Student: What surface of bacterial anthranilate synthase component II does this nanobody cover?

Target: MDLSPRCKLHTALLIDNYDSFVHNLARLIRECGFQTDVRRNDALSLDAIAAMQPSHIVLSPGPCTPDDAGITLDVIRRFSGCIPLLGVCLGHQAIAQAFGARIKRATPPMHGRASLIMHDGQGIFRNIPTPFKAARYHSLAVSRDDLPDCLTISATSMDGEIMGLQHRELPVTGVQFHPESILTSHGHALLQNFLEVRPQSSV

Starting nanobody: EVQLVESGGGLVQPGRSLTLSCAASGFTISGLILGWYRQAPGKQRELVAAINRDNPNYADSVKGRFTISRDNAKNSIYLQMNSLRPEDTALYYCAALDVGRIEYYWGQGTQVTVSS

Structure prediction before any mutation:
């Protein structure tokens, strides 16, 4: 019997990109039955993350650009394919950038409004109605131009912005919208779908 | 050439029914998200109904009155509109969306006018 009180089968590590509401995202994940560990993007190393052995990693929203988000890009590069990753807003942009996509200004920028999201019904979007309403708080977006072949578009908005990305082969998913917002319908189901992705065993 | 062509609009009295049809040519509707949108004068275009495979979704204002359906064999999309009201008056557009390419296909619209 393992007597450790934490960091086992169902612990999600959230990389906090200095997001004012990261604990709302953590609360929603706990409501899905997972323990959460929230660490600032400048408060731990890649080796420390590897030693923690989280079952999932979530990259939070945050200000500025992926280049300004502490270790977030390095986490994506190191742990893609090993641990399921979900990027939210800035975290989504960081995933896209790490795989070679360009980040652009959103046209128009979104200042806390709900949008209709259309999606492909795959992956985290399984059993989610299309369209559904989701909150958007972003001045940046992932560009469609020269999108890397390893990323597929899983969701879009009426204004044609990328709202969801899925790596073709790896359990790496990004969403531009905020599943943790009260303005987002089905946020719990979306996170539950992500959390059902099992980490690849190292046996 | 790629086209969506709506038909079935017209002038009707409140409480009556209409069926809108939309025929696609130059592409197949199978696997696309299909929808009906409407735009009243001076207002923004709004979603009326969408269907992904066999899963329909409706605007609250039309729930229980309108039914979206599709026939992949005829490459066609339908909107059954029952219990029509004056506020349903609008130009109705058929649409198809390929999410993976963010490609929207729009029809030119068919007018529905509900008045006595």
């Amino acid at each position: 019997m393992d007597l450790s009180p934490r960091c086992k089968l169902h612990t999600a590590l959230l990389i906090d990109n200095y997001d004012s509401f990261v604990h709302n995202l953590a609360r929603l994940i706990r409501e899905c039955g997972f323990q959460t560990d929230v660490r600032r993007n400048d408060a731990l190393s890649l080796d420390a993350i590897a030693a923690m052995q989280p079952s999932h990693i979530v990259l939070s929203p945050g200000p500025c650009t992926p280049d300004d988000a502490g270790i977030t890009l390095d986490v994506i590069r190191r742990f893609s394919g090993c641990i399921p990753l979900l990027g939210v807003c800035l975290g989504h942009q960081a995933i896209a950038q790490a795989f070679g996509a360009r980040i652009k200004r959103a046209t128009p920028p979104m200042h806390g409004r709900a949008s209709l999201i259309m999606h492909d019904g795959q992956g985290i979007f399984r059993n989610i109605p299309t369209p559904f309403k989701a909150a958007r708080y972003h001045s940046l977006a992932v560009s469609r131009d020269d999108l890397p072949d390893c990323l597929t578009i899983s969701a879009t908005s009426m204004d044609g912005e990328i709202m969801g990305l899925q790596h073709r082969e790896l359990p790496v998913t990004g969403v531009q919208f905020h599943p943790e917002s009260i303005l987002t319908s089905h946020g719990h189901a979306l996170l539950q779908n992500f959390l059902e992705v099992r980490p690849q065993s190292s046996v | 050439e790629v086209q969506l062509v709506e038909s079935g609009g017209g002038l009707v009295q409140p409480g009556r029914s209409l069926t809108l049809s939309c025929a696609a040519s130059g592409f197949t509707i199978s696997g696309l998200i299909l929808g009906w949108y409407r735009q009243a004068p001076g207002k923004q275009r709004e979603l009326v109904a969408a269907i992904n495979r066999d899963n329909p979704n409706y605007a609250d204002s039309v729930k229980g009155r309108f039914t979206i359906s599709r026939d992949n064999a005829k490459n066609s999309i339908y909107l059954q509109m029952n219990s029509l009201r004056p506020e349903d008056t609008a130009l109705y557009y058929c649409a198809a969306l390929d999410v993976g390419r963010i490609e929207y296909y729009w029809g030119q619209g068919t007018q529905v006018t509900v008045s006595s």

Tutor: It covers several strands and their adjoining loops, which offer nonpolar side chains and exposed backbone. All structures and binding effects here are computed predictions, not laboratory findings. Numbering is sequential along each chain, without an antibody scheme.

Student: Each round mutates the template, the best nanobody so far. What does Ile33Tyr + Asn57His + Ile102Arg + Tyr104Leu do?

Tutor: Ile33 touches target Thr130, Asn57 and Tyr104 hydrogen-bond to target backbone at Pro131 and Ser157, and Ile102 in CDR3 nestles among target Arg144, Ile153, Thr156, Gly160 and Ile162. The set is predicted to destabilize the complex greatly. No reliable pose emerges; arginine may suit that largely nonpolar site poorly.

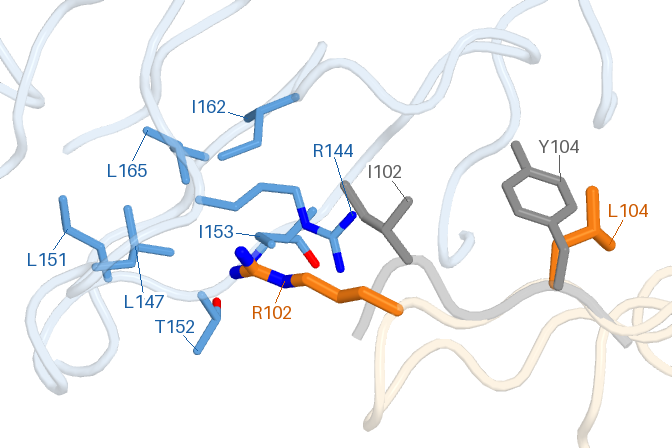
Ile102Arg + Tyr104Leu on the template's pose near target Arg144 and Ile153, with old side chains gray, new ones orange and target residues blue. Here and below, any dashes link polar atoms that lie close in one sampled model; a bond that most other predictions lack is treated as absent in the text.

Student: And Asn57Arg + Leu97Ile + Arg101Tyr + Ile102Thr?

Tutor: Besides positions 57 and 102, this alters Leu97, which rests on target Met118, and Arg101, whose backbone bonds to target Arg144. A much weaker binder is expected. It docks differently, with Arg57 forming salt bridges to target Asp159 and Glu161, which apparently cannot replace the original CDR3 contacts.

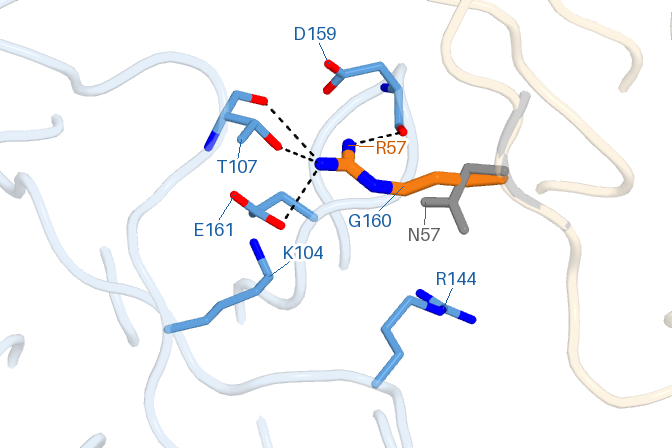
Asn57Arg near target Asp159 and Glu161, with the old binder laid onto the new pose.

Student: What about Arg53Phe + Leu97Val + Arg101Tyr + Ile102Met?

Tutor: Arg53 only grazes target Gln122, while the others make those CDR3 contacts. Severe destabilization is predicted, with no dependable pose. Valine and methionine are still nonpolar, so shape may matter too.

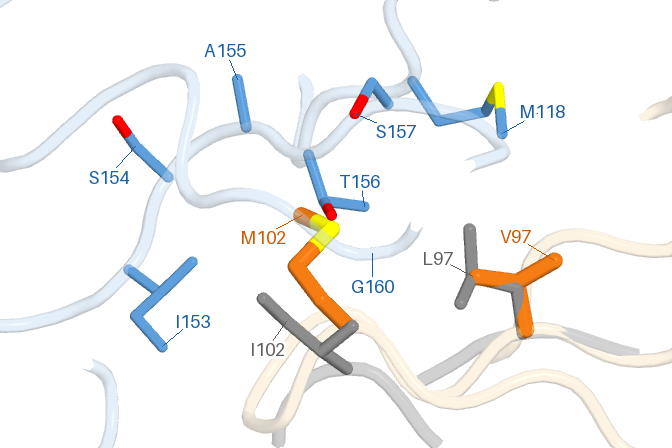
Ile102Met + Leu97Val on the template's pose, near target Met118 and Ile153.

Student: How does Ala50Ser + Asn52Arg + Ile102Ser fare?

Tutor: In CDR2, Ala50 brushes target Thr130 and Pro131, and Asn52 lies against Thr130. This is expected to be a far weaker binder. Its placement is uncertain, but serine probably leaves Ile102's site underfilled.

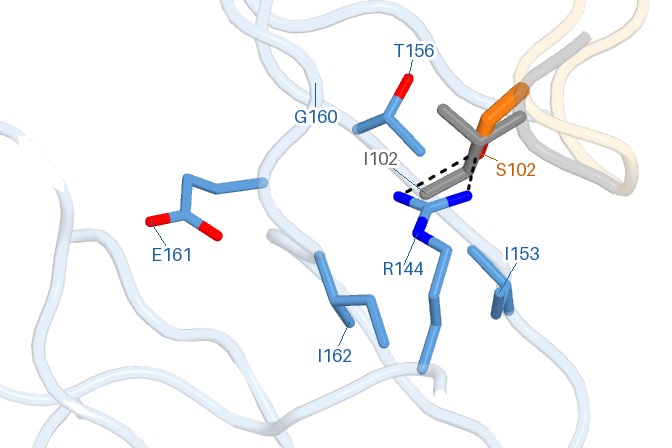
Ile102Ser among target Arg144, Ile153 and Ile162.

Student: And Asn57Met + Val99Glu + Tyr104Asn?

Tutor: Val99 sits against target His119, Ser154 and Ala155, while the other two bond to target backbone. The prediction is a greatly destabilized complex with no clear pose. Burying glutamate's charge could be costly.

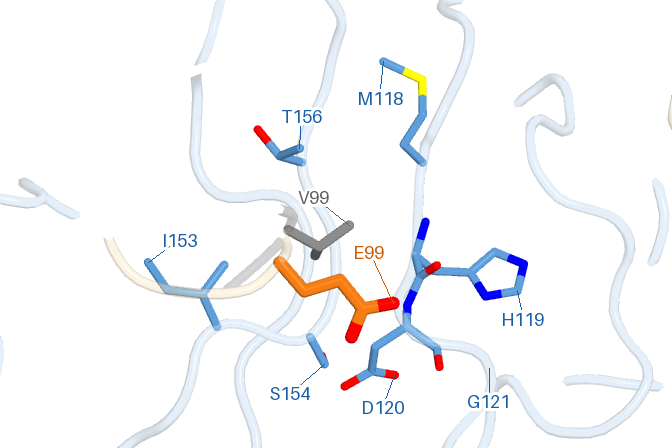
Val99Glu on the template's pose, near target His119 and Asp120.

Student: What happens with Asn52His + Arg53Ser + Ile102Tyr?

Tutor: The old residues meet target Thr130, Gln122 and the Ile153 site, respectively. Much weaker binding is expected. The geometry is unresolved, though tyrosine may be too bulky for that site.

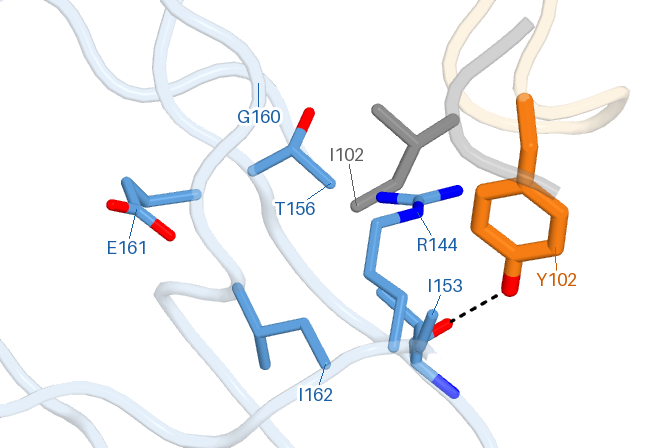
Ile102Tyr beside target Ile153, Thr156 and Ile162.

Student: What of Ala50Phe + Asn52Gly + Arg53Asn + Gly100Ala?

Tutor: Only Asn52 has a firm contact, with target Thr130; Gly100 just skims target Ile153. These mutations are predicted to destabilize the complex sharply. Phe50 reaches target Pro131 and Met158, but binder Leu47, Asn57 and Trp106 lose their hold on those residues, suggesting that the ring crowds out its neighbors.

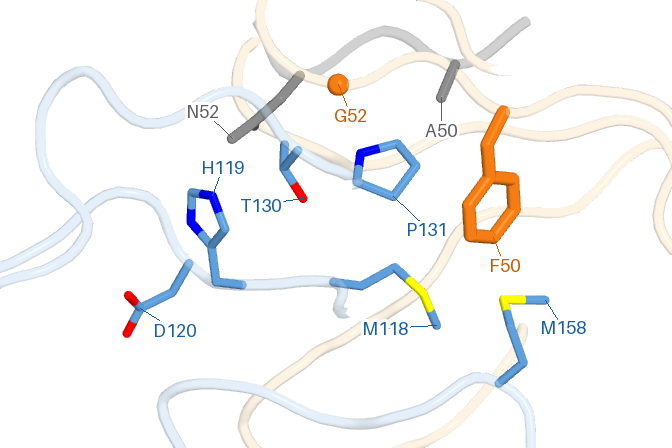
Ala50Phe + Asn52Gly near target Thr130, Pro131 and Met158.

Student: And Ile33Asn + Asn52Asp + Tyr104Ile?

Tutor: Ile33 and Asn52 both contact target Thr130, and Tyr104 leans on target Met158 while bonding to Ser157. A far weaker binder is expected, without a trustworthy pose. Added polarity and charge around Thr130 might contribute.

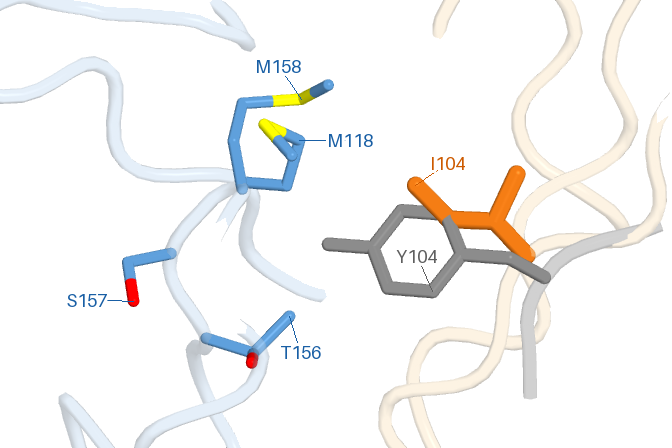
Tyr104Ile on the template's pose, beside target Ser157 and Met158.

Student: How about Ala50Leu + Arg53Tyr + Leu97Ile + Val99Ile?

Tutor: The first two touch the target lightly, while Leu97 and Val99 cover target Met118 and His119. The complex is predicted to be far less stable. With no credible pose, contacts cannot show which mutation is responsible.

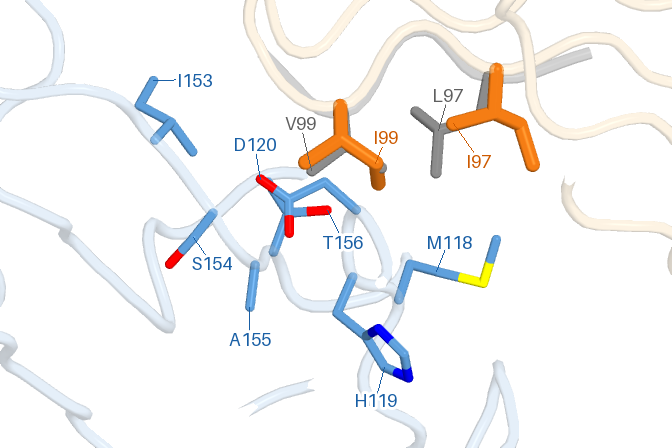
Val99Ile + Leu97Ile near target Met118, His119 and Ala155.

Student: What does Ser30Arg + Ile51Ser + Asn57Gly + Gly100Arg do?

Tutor: Ser30 and Ile51 lack lasting contacts, Asn57 bonds to target Pro131, and Gly100 skims target Ile153. The set is predicted to stabilize the complex and becomes the template. Gly57 makes a backbone-to-backbone hydrogen bond with target Thr130, and Arg100 meets target Thr152, although near the like charge of target Arg168. Binder Ile33 and Ala50 gain contact with target Met118, while Tyr104 and Trp106 lose their grip on target Met158. Glycine may let CDR2 approach more closely, but its effect is not isolated.

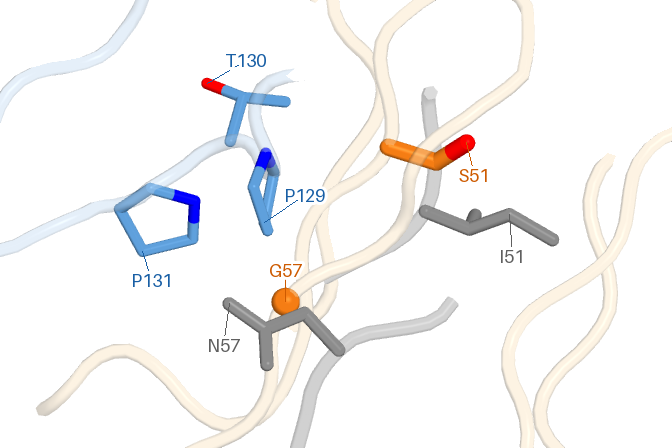
Asn57Gly + Ile51Ser beside target Pro129, Thr130 and Pro131.

Student: And Leu97Thr + Val99Ile + Arg100His?

Tutor: Leu97 covers target Met118, Val99 now lies along target Ile153 to Ala155, and Arg100 touches target Thr152. This is expected to be a much weaker binder. His100 bonds to the backbone of target Ile153, but Thr97 hardly reaches Met118 and binder Ala50 loses it. Uncovering that methionine is a plausible cost.

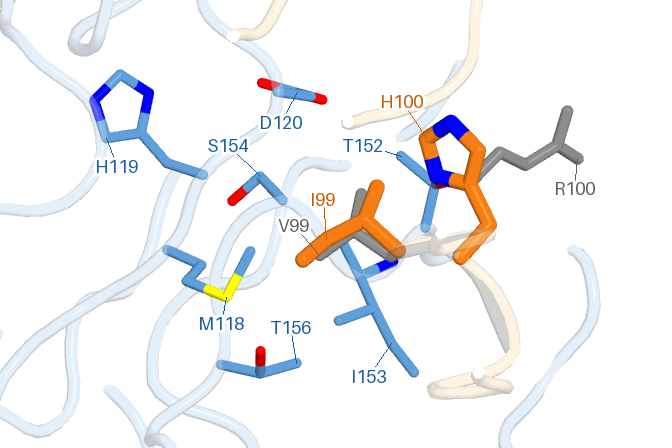
Val99Ile + Arg100His near target Met118, Thr152 and Ile153.

Student: What about Asp54Tyr + Tyr58Gln + Arg100Ser?

Tutor: Of these, only Arg100 has a steady partner, target Thr152. A stronger binder is expected, and it takes over as template. Tyr54 lies against target Gly121 and Gln122, and binder Asn52 gains target Asp120, though Asn55 loses a backbone bond to target Thr130. Gln58 and Ser100 make only glancing contacts. The added ring contact may help, as may removing a positive charge near target Arg168.

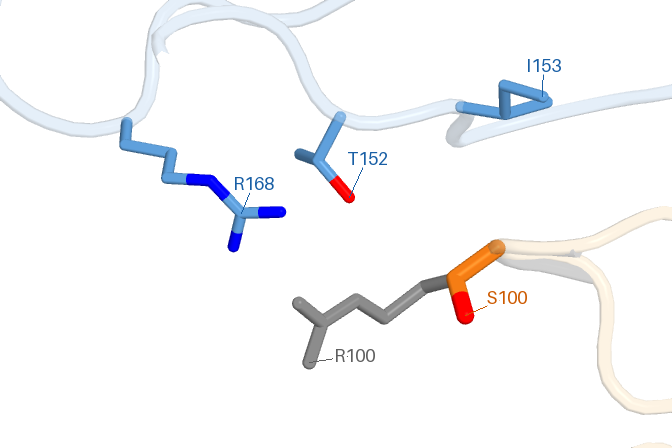
Arg100Ser near target Thr152, Ile153 and Arg168.

Student: How does Ile33Thr + Asn52Lys + Gly57Ile + Tyr104Trp fare?

Tutor: Ile33 covers target Met118 and His119, Asn52 hydrogen-bonds to His119, Gly57 pairs with target Thr130, and Tyr104 grazes target Met158. Heavy destabilization is predicted. No pose is convincing, but disturbing both CDR2 bonding sites could explain it.

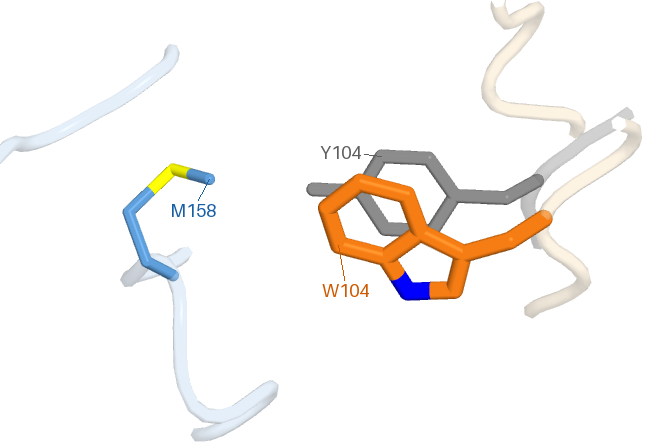
Tyr104Trp on the template's pose, beside target Met158.

Student: And Gly57Arg + Gln58Arg + Ser100Tyr?

Tutor: Gly57 holds that backbone bond, while Gln58 brushes target Pro131 and Ser100 target Thr152 and Ile153. The variant is expected to bind far more weakly and cannot be placed reliably. A long side chain at 57 may obstruct the backbone pairing.

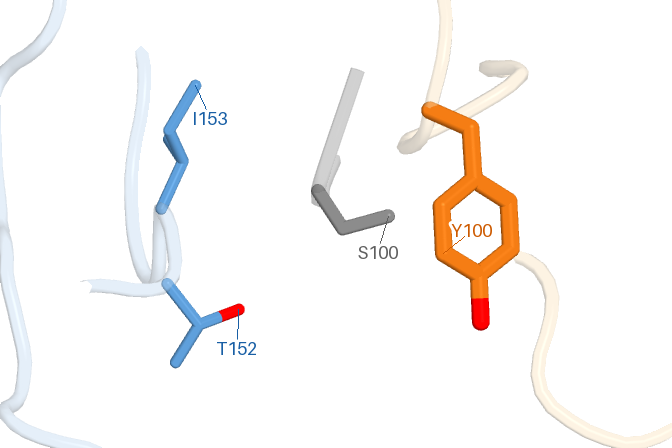
Ser100Tyr on the template's pose, near target Thr152 and Ile153.

Student: What happens with Ile33Thr + Ser51Arg + Gly57Tyr + Leu97Phe?

Tutor: Ile33 and Leu97 share target Met118; Ser51 skims target Thr130, Gly57's partner. The combination is predicted to destabilize the complex greatly. Tyr57 rests on target Thr130 and Pro131 without the backbone bond. Thr33 gains a bond to the backbone of target His119 as Asn52 loses its own, and binder Tyr37 and Ala50 lose their methionine contacts. The new contacts seem a poor exchange.

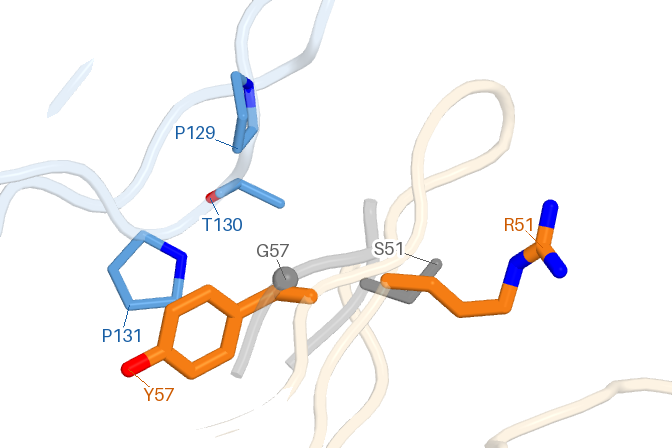
Gly57Tyr + Ser51Arg beside target Thr130 and Pro131.

Student: What of Gly31Asn + Arg53Asn + Asp98Asn + Ser100Arg?

Tutor: Only Ser100 touches the target, and lightly. Predicted stability is essentially unchanged, so the template stays. Arg100 forms a salt bridge with target Asp120 and bonds to the backbone of target Ile153, perhaps just repaying the cost of shedding water.

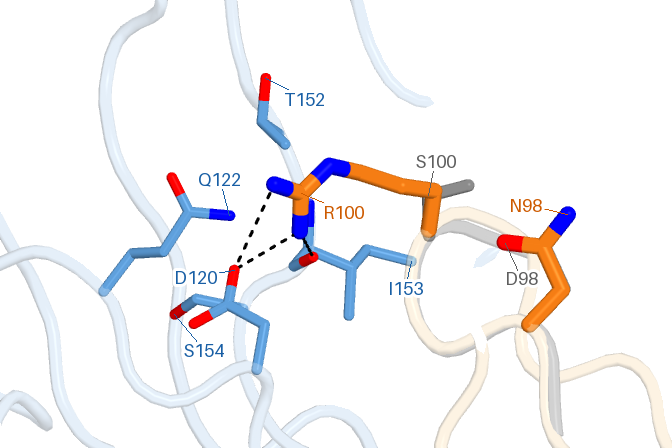
Ser100Arg + Asp98Asn near target Asp120, Thr152 and Ile153.

Student: And Leu32Tyr + Ser51Ile + Arg53Asn + Val99Ile?

Tutor: Leu32 and Arg53 have no steady partners, Ser51 skims target Thr130, and Val99 now touches target Ala155 and Thr156. These mutations are predicted to stabilize the complex and are kept. Ile99 spans target Ile153 through Thr156, while the others add no contacts. Its extra carbon may fill space along the strand, but Val99Ile also appears in two much poorer variants, both lacking Leu97, so any benefit seems to depend on context.

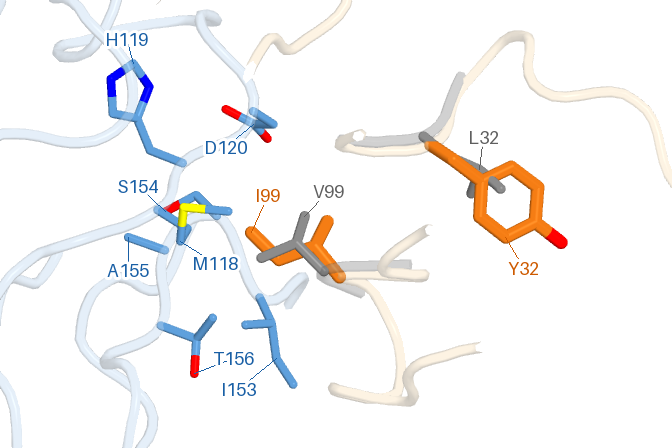
Val99Ile + Leu32Tyr with target Ile153, Ser154, Ala155 and Thr156.

Student: Which design is best overall?

Tutor: This newest template, expected to be a far stronger binder than the start. It carries Ser30Arg + Leu32Tyr + Arg53Asn + Asp54Tyr + Asn57Gly + Tyr58Gln + Val99Ile + Gly100Ser, with Ile51 restored.

Its sequence: EVQLVESGGGLVQPGRSLTLSCAASGFTIRGYILGWYRQAPGKQRELVAAINNYNPGQADSVKGRFTISRDNAKNSIYLQMNSLRPEDTALYYCAALDISRIEYYWGQGTQVTVSS

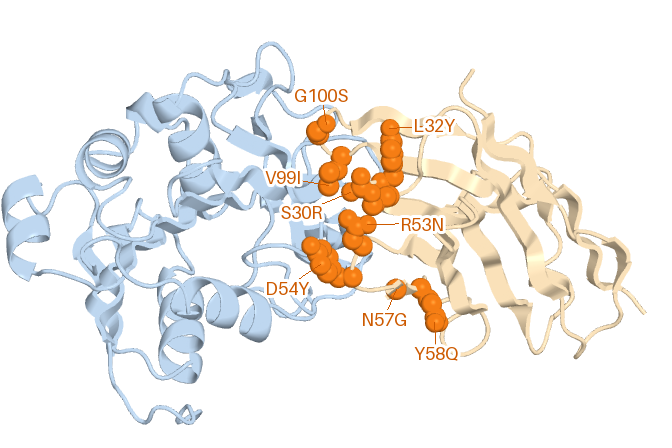
The whole final complex, with the target pale blue, the binder pale orange and side chains that differ from the start as orange spheres.

Student: So what does this target want from a binder?

Tutor: The mutations come in groups, so individual roles are inferred. In CDR3, the predictions favor branched nonpolar side chains: Ile102 between target Arg144, Ile153 and Ile162, Ile99 along the adjoining strand, and Leu97 near target Met118, which binder Ile33 and a small Ala50 cover.

In CDR2, they favor Gly57 for backbone pairing with target Thr130, Asn52 for bonding to target His119, and an aromatic Tyr54 over target Gly121 and Gln122. From the framework, Tyr37 and Leu47 cover target Met158, and Asp60 forms a salt bridge with target Lys133.

They argue against replacing Ile102, Leu97, Ile33 or Asn52, adding bulk at 50 or 57, or placing a charge at 99. Position 100 accepts serine or arginine, and an extra salt bridge alone does not promise stronger predicted binding.